Biochemist: Which surface of the target does the binder cover?

Structural biologist: A stretch of beta strand and its neighbouring helices and loops, on an actinomycete UbiC transcription regulator-associated domain-containing protein. The binder is a nanobody, numbered sequentially along its chain. All structures and binding effects here are computed, and nothing has been made or measured.

Biochemist: The target sequence is MLRVTRVRLVEAEPIAIERLELPAALMPGLRPADMETGNFYQLLRERHDIHVAEATQTLEPSVTDPEQADLLDVPPYFPIMCVERTTQDTAGRTIEHARSVYRGDRYRITSKLHFDHTSG

The starting nanobody, our first reference, is QVQLVESGGGLVQAGGSLRLACIASGRSSGLLLNAWFRQAPGKEREFVAAIDRLDGETYYGESVKGRFTISRDNAKNTVYLQMNRLKPEDTAVYFCAASNDSWFEPTYPEDYRFWGQGTQVTVSS

Computed backbone of the complex, before any changes:
């Protein structure tokens, strides 16, 4: 398993710490640019014939520890959202385990709830 | 905005030593990987050394392994390159570089976002 850590910036401001674990044998030749935004799973399909099937994602609020506060340039015990994702391919192999920490003031979840009242 | 400034270059006789420093300023708290590259006239930029901020792991180019040591002083936001047993073939402009990514293969210049202006090292025979 290869480990990659990234501090994501928006307008030079750190907003997230991402830690990824990836199976090296399945995806040789990865570069940091390959991991930028939204295209990673497409790259896995096109370059390595890896087809993502499902992911489990958990979200949990917390506060920074000293290392996280330093990396995010925020005060101690600053609000954060912890996001963990495990992704599997169509063969059932785990292809990514990701643990991310977002500044709590830079993370929002919006859900649209639909209520079905026509059953029966 | 991150700025990197190198210092410590100069002229030295073969067998001598120099210590380069790279000082980061601005929003440098998120820099995870620091490296040195060098470029001799007419040659491509060559990887020299890198250091990971989080676990302190170091990486060296084959031509400098055992002679050069990279280190970091987090309190001063400074990365050092101690160059011992210098050879004429070490003559180059030395550039410090940095990334917000800690990466398992830190040897490619195109993977680094921030670069210093370079400092000249000349090793006379």
């Amino acid at each position: 398993m290869l480990r990659v850590t990234r501090v994501r910036l928006v307008e030079a401001e750190p907003i997230a710490i991402e830690r990824l674990e990836l199976p090296a044998a399945l995806m040789p030749g990865l570069r940091p640019a390959d991991m930028e935004t939204g295209n990673f799973y497409q790259l896995l399909r096109e370059r390595h014939d890896i087809h993502v099937a499902e992911a489990t994602q958990t979200l949990e609020p917390s506060v920074t520890d000293p290392e996280q506060a330093d990396l995010l340039d925020v005060p101690p015990y600053f609000p954060i959202m912890c996001v963990e994702r495990t992704t599997q391919d169509t063969a059932g192999r785990t292809i990514e385990h990701a643990r991310s920490v977002y500044r709590g003031d830079r993370y929002r979840i919006t859900s649209k709830l639909h209520f079905d009242h026509t059953s029966g | 905005q991150v700025q990197l400034v190198e210092s410590g270059g100069g002229l030295v006789q073969a067998g001598g030593s120099l210590r380069l420093a790279c000082i980061a300023s601005g929003r440098s708290s998120g820099l995870l990987l620091n490296a040195w590259f060098r470029q001799a006239p007419g040659k491509e930029r060559e990887f020299v050394a890198a250091i990971d901020r989080l676990d302190g792991e170091t990486y060296y180019g084959e031509s400098v392994k055992g002679r050069f040591t990279i280190s970091r002083d987090n309190a001063k936001n400074t990365v050092y390159l101690q160059m011992n047993r210098l050879k004429p073939e070490d003559t180059a402009v030395y550039f410090c570089a940095a990334s917000n990514d800690s990466w398992f293969e830190p040897t490619y210049p195109e993977d680094y976002r921030f670069w210093g202006q370079g400092t000249q090292v000349t090793v006379s025979s």

Mutations are always in the nanobody. Is serine 29 to alanine with aspartate 111 to arginine predicted to bind better?

Structural biologist: Ser29 in CDR1 grazes target Pro14, Asp70, Leu71 and Asp73; Asp111 in CDR3 forms a salt bridge with target Arg31 and touches Pro32. The pair is predicted far worse, with no reliable pose. Facing Arg31 with another positive charge is a plausible cause.

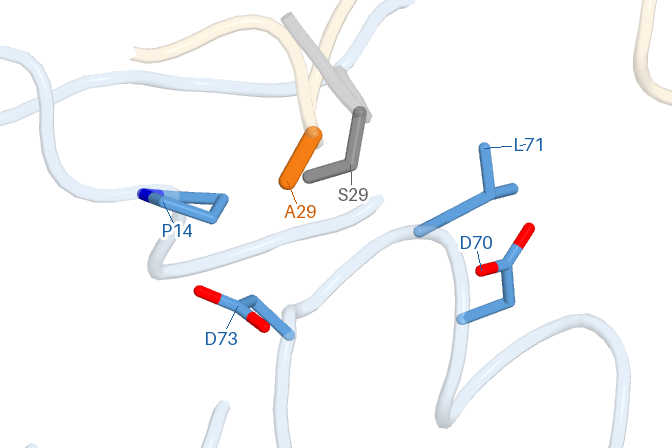
Serine 29 to alanine near target Asp70 and Asp73, with the old side chain gray, the new orange and the target blue. The close-ups each come from a single predicted structure, whose polar contacts are dashed; the text goes by what most predictions agree on, which may be fewer bonds.

Biochemist: What do glycine 30 to phenylalanine, leucine 32 to asparagine and arginine 113 to serine do to affinity?

Structural biologist: Gly30 skims target Val7 and Leu71, Leu32 lies on target Thr5, Arg6 and Val7, and Arg113 brushes target Leu9. Predicted affinity falls sharply, and no convincing complex forms. Polar asparagine may suit leucine's site poorly, though the changes are inseparable.

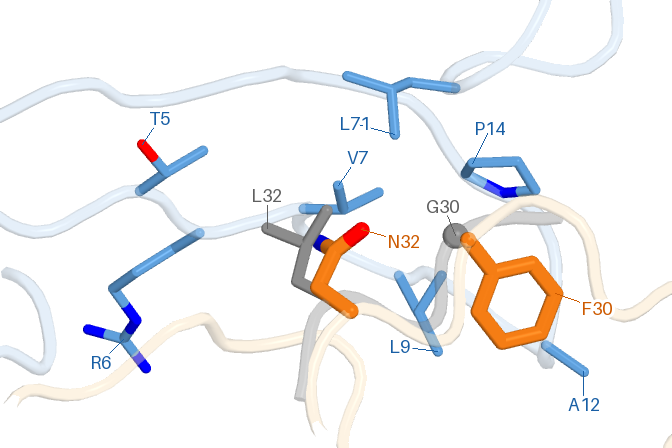
Glycine 30 to phenylalanine and leucine 32 to asparagine near target Thr5, Val7 and Leu71.

Biochemist: How do aspartate 101 to asparagine and serine 102 to valine affect complex formation?

Structural biologist: Asp101 rests on target Arg6, near the like-charged Glu36; Ser102 pairs backbones with target Thr5. Complex formation is predicted to be about unaffected, so the reference stands. Asn101 adds target Pro32, and Val102 keeps the hydrogen bond, which needs no particular side chain.

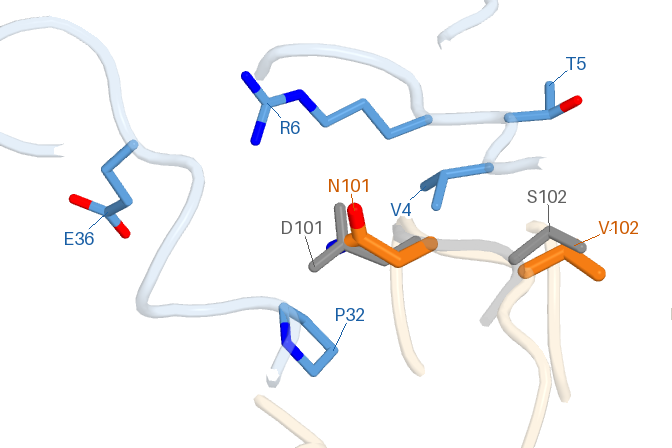
Aspartate 101 to asparagine and serine 102 to valine beside target Thr5, Arg6 and Glu36.

Biochemist: What happens with asparagine 100 to isoleucine, tryptophan 103 to serine and tyrosine 108 to glycine?

Structural biologist: Asn100 pairs backbones with target Val7 and touches Leu9. Trp103 fills the target's Val4, Leu30, Arg31, Pro32 and Met35 patch, and Tyr108 leans on Arg31. Binding likely drops steeply, with no dependable pose. Losing both aromatics probably removes too much buried surface.

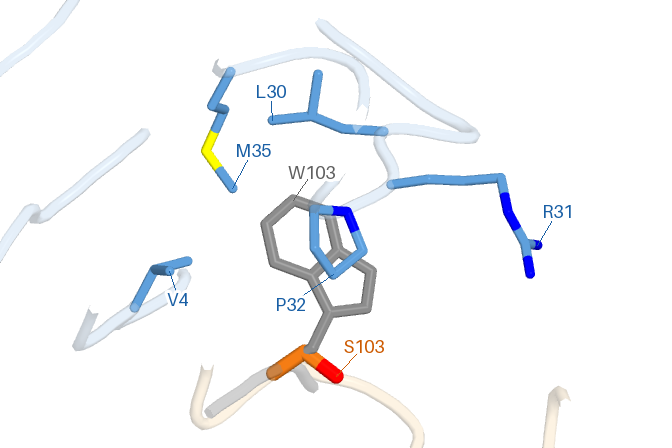
Tryptophan 103 to serine among target Val4, Leu30, Pro32 and Met35.

Biochemist: Is asparagine 100 to histidine alone predicted to bind better?

Structural biologist: That is the residue against target Val7 and Leu9. Yes, predicted better, and it becomes the reference. His100 keeps the backbone bond and Leu9 contact, while the binder's Ser29 gains target Pro14 and a hydrogen bond to Asp73. The gain may come partly from CDR1 settling differently.

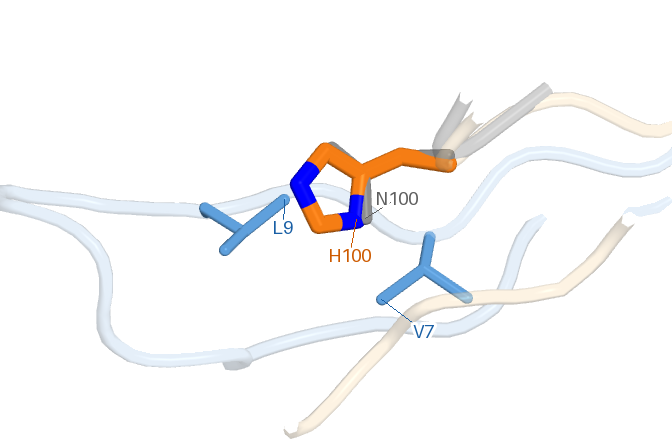
Asparagine 100 to histidine beside target Val7 and Leu9.

Biochemist: What do leucine 31 to glutamine, leucine 32 to isoleucine and phenylalanine 104 to tryptophan do to affinity?

Structural biologist: Leu31 grazes target Leu71, Leu32 covers target Thr5, Val7 and Leu71, and Phe104 touches target Leu2 and Val4. They lower predicted affinity. Trp104 adds target Leu30, Arg31 and Pro32, but Ile32 loses Leu71 and the binder's Ser29 loses its hydrogen bond. The CDR1 losses may outweigh the extra packing.

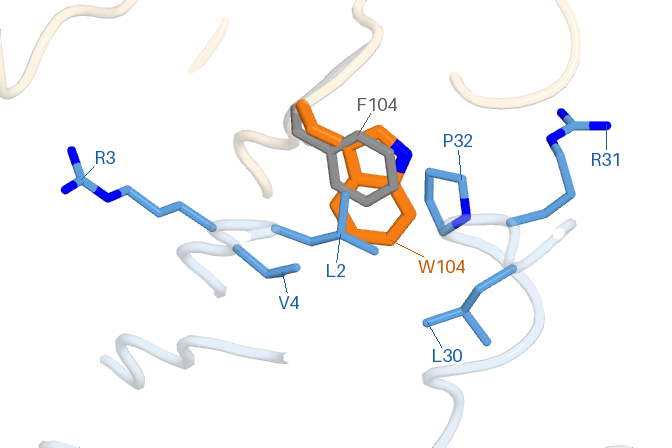
Phenylalanine 104 to tryptophan near target Leu2, Val4 and Pro32.

Biochemist: Predict complex formation with histidine 100 to methionine and aspartate 111 to leucine.

Structural biologist: His100 meets target Val7 and Leu9; Asp111 pairs with target Arg31. The complex is predicted to be disfavoured. Met100 keeps the backbone bond, but Leu111 cannot form the salt bridge, a likely cost. The binder's Ser29 again loses its hydrogen bond.

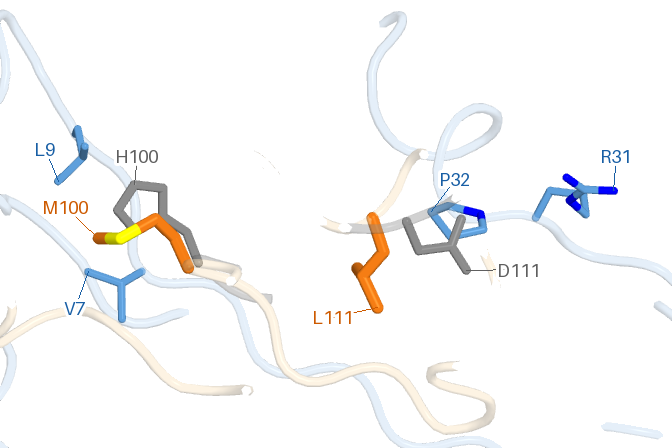
Histidine 100 to methionine and aspartate 111 to leucine with target Val7, Leu9 and Arg31.

Biochemist: What happens with serine 29 to asparagine and phenylalanine 104 to proline?

Structural biologist: Ser29 touches target Pro14 and hydrogen-bonds to Asp73; Phe104 contacts target Leu2 and Val4. Binding likely goes up, and both join the reference. Asn29 bonds to the backbone of target Asp70, while Pro104 keeps only Leu2. Either the new bond or a stiffer CDR3 could help.

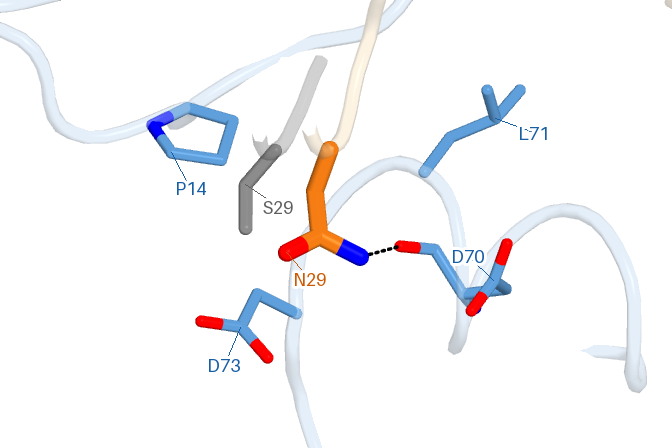
Serine 29 to asparagine near target Asp70 and Asp73.

Biochemist: Is glycine 30 to leucine with proline 104 to valine predicted to bind better?

Structural biologist: Gly30 sits lightly by target Val7 and Leu71, and Pro104 on target Leu2. No, predicted far worse. Leu30 of the binder reaches target Leu9 and Leu71, and Val104 keeps Leu2, but His100 loses its backbone bond to target Val7. Disturbed strand pairing may be the cost.

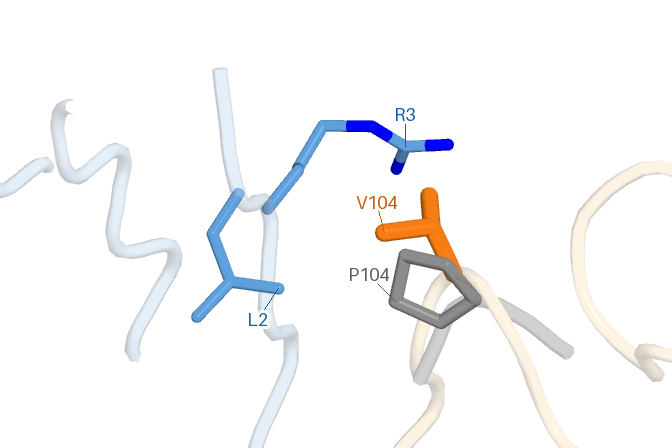
Proline 104 to valine beside target Leu2 and Arg3.

Biochemist: What do leucine 33 to arginine, arginine 53 to lysine and aspartate 101 to isoleucine do to affinity?

Structural biologist: Leu33 has no lasting contact, Arg53 in CDR2 bridges to target Asp70, and Asp101 sits on target Arg6 near Glu36. They raise predicted affinity, and all three are kept. Arg33 stays off the target, Lys53 preserves the bridge, and Ile101 contacts target Val4, Arg6 and Pro32. Since the asparagine mutant removed that charge without benefit, hydrophobic packing may matter more.

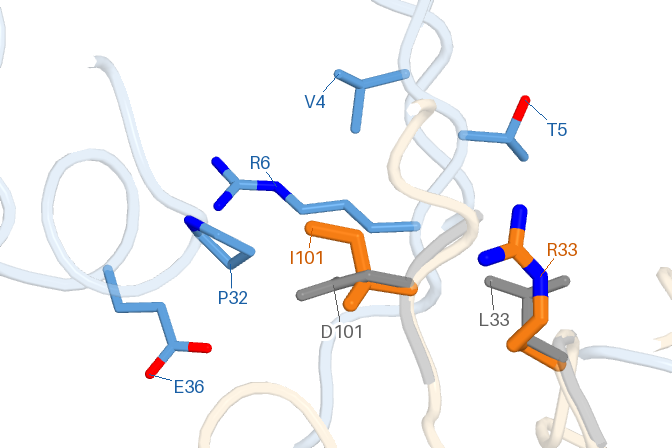
Aspartate 101 to isoleucine and leucine 33 to arginine, with target Val4, Arg6, Pro32 and Glu36.

Biochemist: How do isoleucine 101 to methionine and aspartate 111 to tyrosine affect complex formation?

Structural biologist: Ile101 touches target Val4, Arg6 and Pro32; Asp111 holds target Arg31. Formation is predicted to be less favourable. Met101 keeps the same neighbours, whereas Tyr111 retains only Pro32, again implicating the salt bridge.

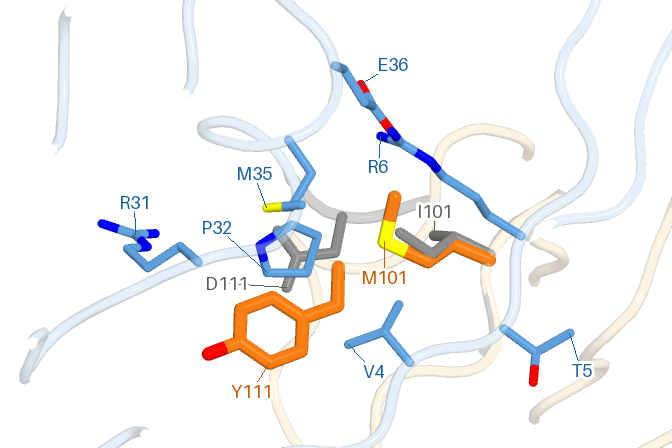
Isoleucine 101 to methionine and aspartate 111 to tyrosine with target Arg6, Arg31 and Pro32.

Biochemist: What happens with arginine 27 to lysine, asparagine 29 to aspartate and leucine 54 to isoleucine?

Structural biologist: Arg27 skims target Glu11, Ala12 and Glu13, Asn29 hydrogen-bonds to target Asp70, and Leu54 rests on target Glu67 and Leu71. Binding likely goes down. Lys27 only grazes Ala12 and Ile54 keeps its partners. Asp29 loses the hydrogen bonds and sits near target Asp73, where it is probably repelled.

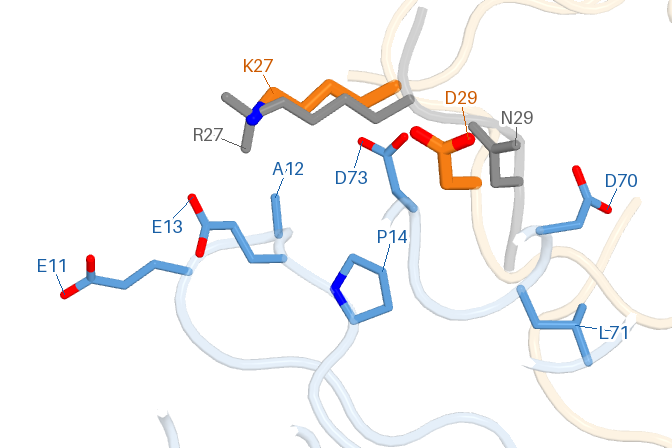
Asparagine 29 to aspartate and arginine 27 to lysine near target Glu13, Asp70 and Asp73.

Biochemist: Is leucine 32 to methionine predicted to bind better?

Structural biologist: Leu32 spans target Thr5, Arg6, Val7 and Leu71. No, predicted worse. Met32 loses Arg6 and Val7, suggesting that leucine's shape fits this strand more closely.

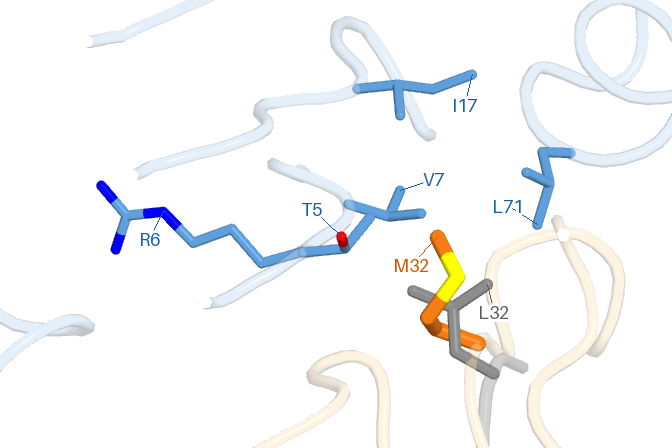
Leucine 32 to methionine by target Thr5, Arg6, Val7 and Leu71.

Biochemist: What do glycine 30 to phenylalanine and aspartate 52 to asparagine do to affinity?

Structural biologist: Gly30 hardly reaches target Val7 and Leu71; Asp52 has no stable contact. Predicted affinity rises, giving a new reference. Phe30 covers target Val7, Leu9 and Pro14, the binder's Arg27 gains Pro14 and Asp73, and Asn52 stays clear. The ring probably fills a hydrophobic patch, so its earlier failure may reflect the accompanying mutations or the different background.

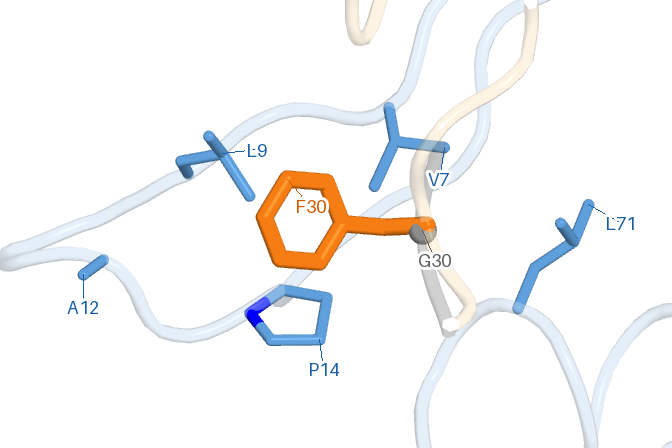
Glycine 30 to phenylalanine near target Val7, Leu9 and Pro14.

Biochemist: Predict complex formation with asparagine 29 to isoleucine and glutamate 110 to phenylalanine.

Structural biologist: Asn29 hydrogen-bonds to target Asp70, and Glu110 forms a salt bridge with target Arg31. The complex is predicted to be strongly disfavoured, with no trustworthy pose. Neither replacement can supply those polar interactions, and either loss could be responsible.

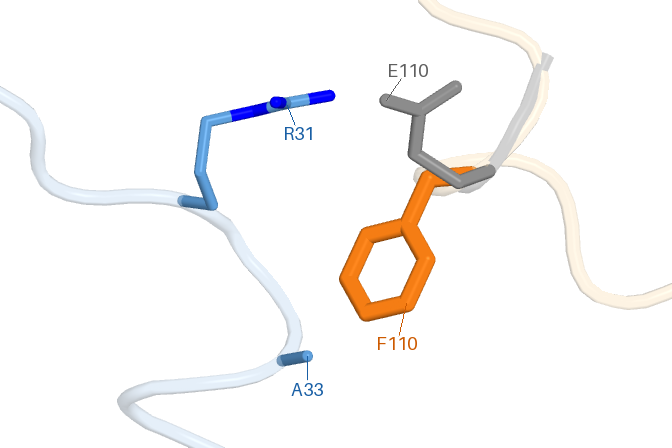
Glutamate 110 to phenylalanine, overlaid on the reference pose, near target Arg31 and Ala33.

Biochemist: What happens with leucine 32 to phenylalanine and phenylalanine 114 to tyrosine?

Structural biologist: Leu32 lies across target Thr5, Arg6, Val7 and Leu71; Phe114 brushes target Leu9. Binding likely declines. Both replacements keep those neighbours. The binder's Lys53 loses target Leu71 and His100 loses Leu9, but Arg113 gains a salt bridge to target Glu36, so the contacts give no clear explanation.

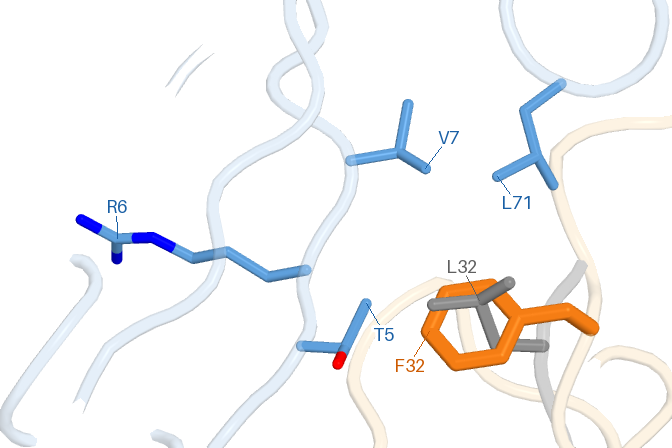
Leucine 32 to phenylalanine by target Thr5, Arg6, Val7 and Leu71.

Biochemist: Which design is best overall?

Structural biologist: The reference carrying Asn29, Phe30, Arg33, Asn52, Lys53, His100, Ile101 and Pro104. It has a confidently modelled interface and is predicted to bind far better than the start.

Its sequence is QVQLVESGGGLVQAGGSLRLACIASGRSNFLLRNAWFRQAPGKEREFVAAINKLDGETYYGESVKGRFTISRDNAKNTVYLQMNRLKPEDTAVYFCAASHISWPEPTYPEDYRFWGQGTQVTVSS

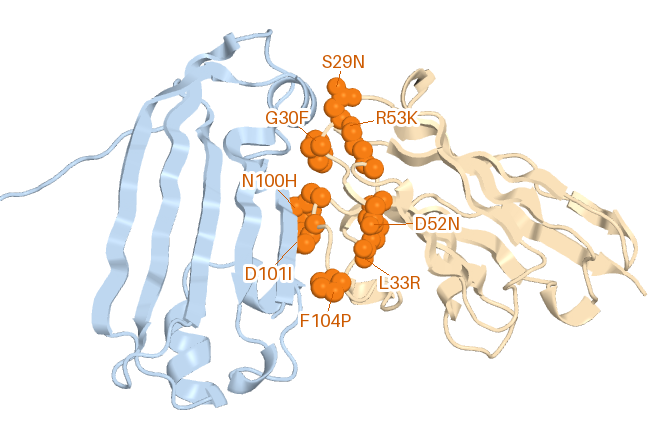
The final complex, target pale blue and binder pale orange, with side chains that differ from the start as orange spheres.

Biochemist: What does this target want from a binder?

Structural biologist: The predictions favour CDR3 backbone pairing with target Val7 and Thr5 through binder positions 100 and 102, with histidine at 100. They favour hydrophobic cover from the binder's Phe30, Leu32, Ile101 and Trp103, while a compact proline suffices at 104. Around that core, acidic Glu110 and Asp111 hold target Arg31, and Arg27, Asn29 and Lys53 offer positive charge or hydrogen bonds to the target's acidic Glu13, Asp70 and Asp73.

They argue against removing the acids facing Arg31, making position 29 acidic or hydrophobic, stripping CDR3 of its aromatics Trp103 and Tyr108, or replacing Leu32. Only the histidine gain and the methionine 32 loss come from single mutations; the other preferences are inferred from combinations and modelled contacts.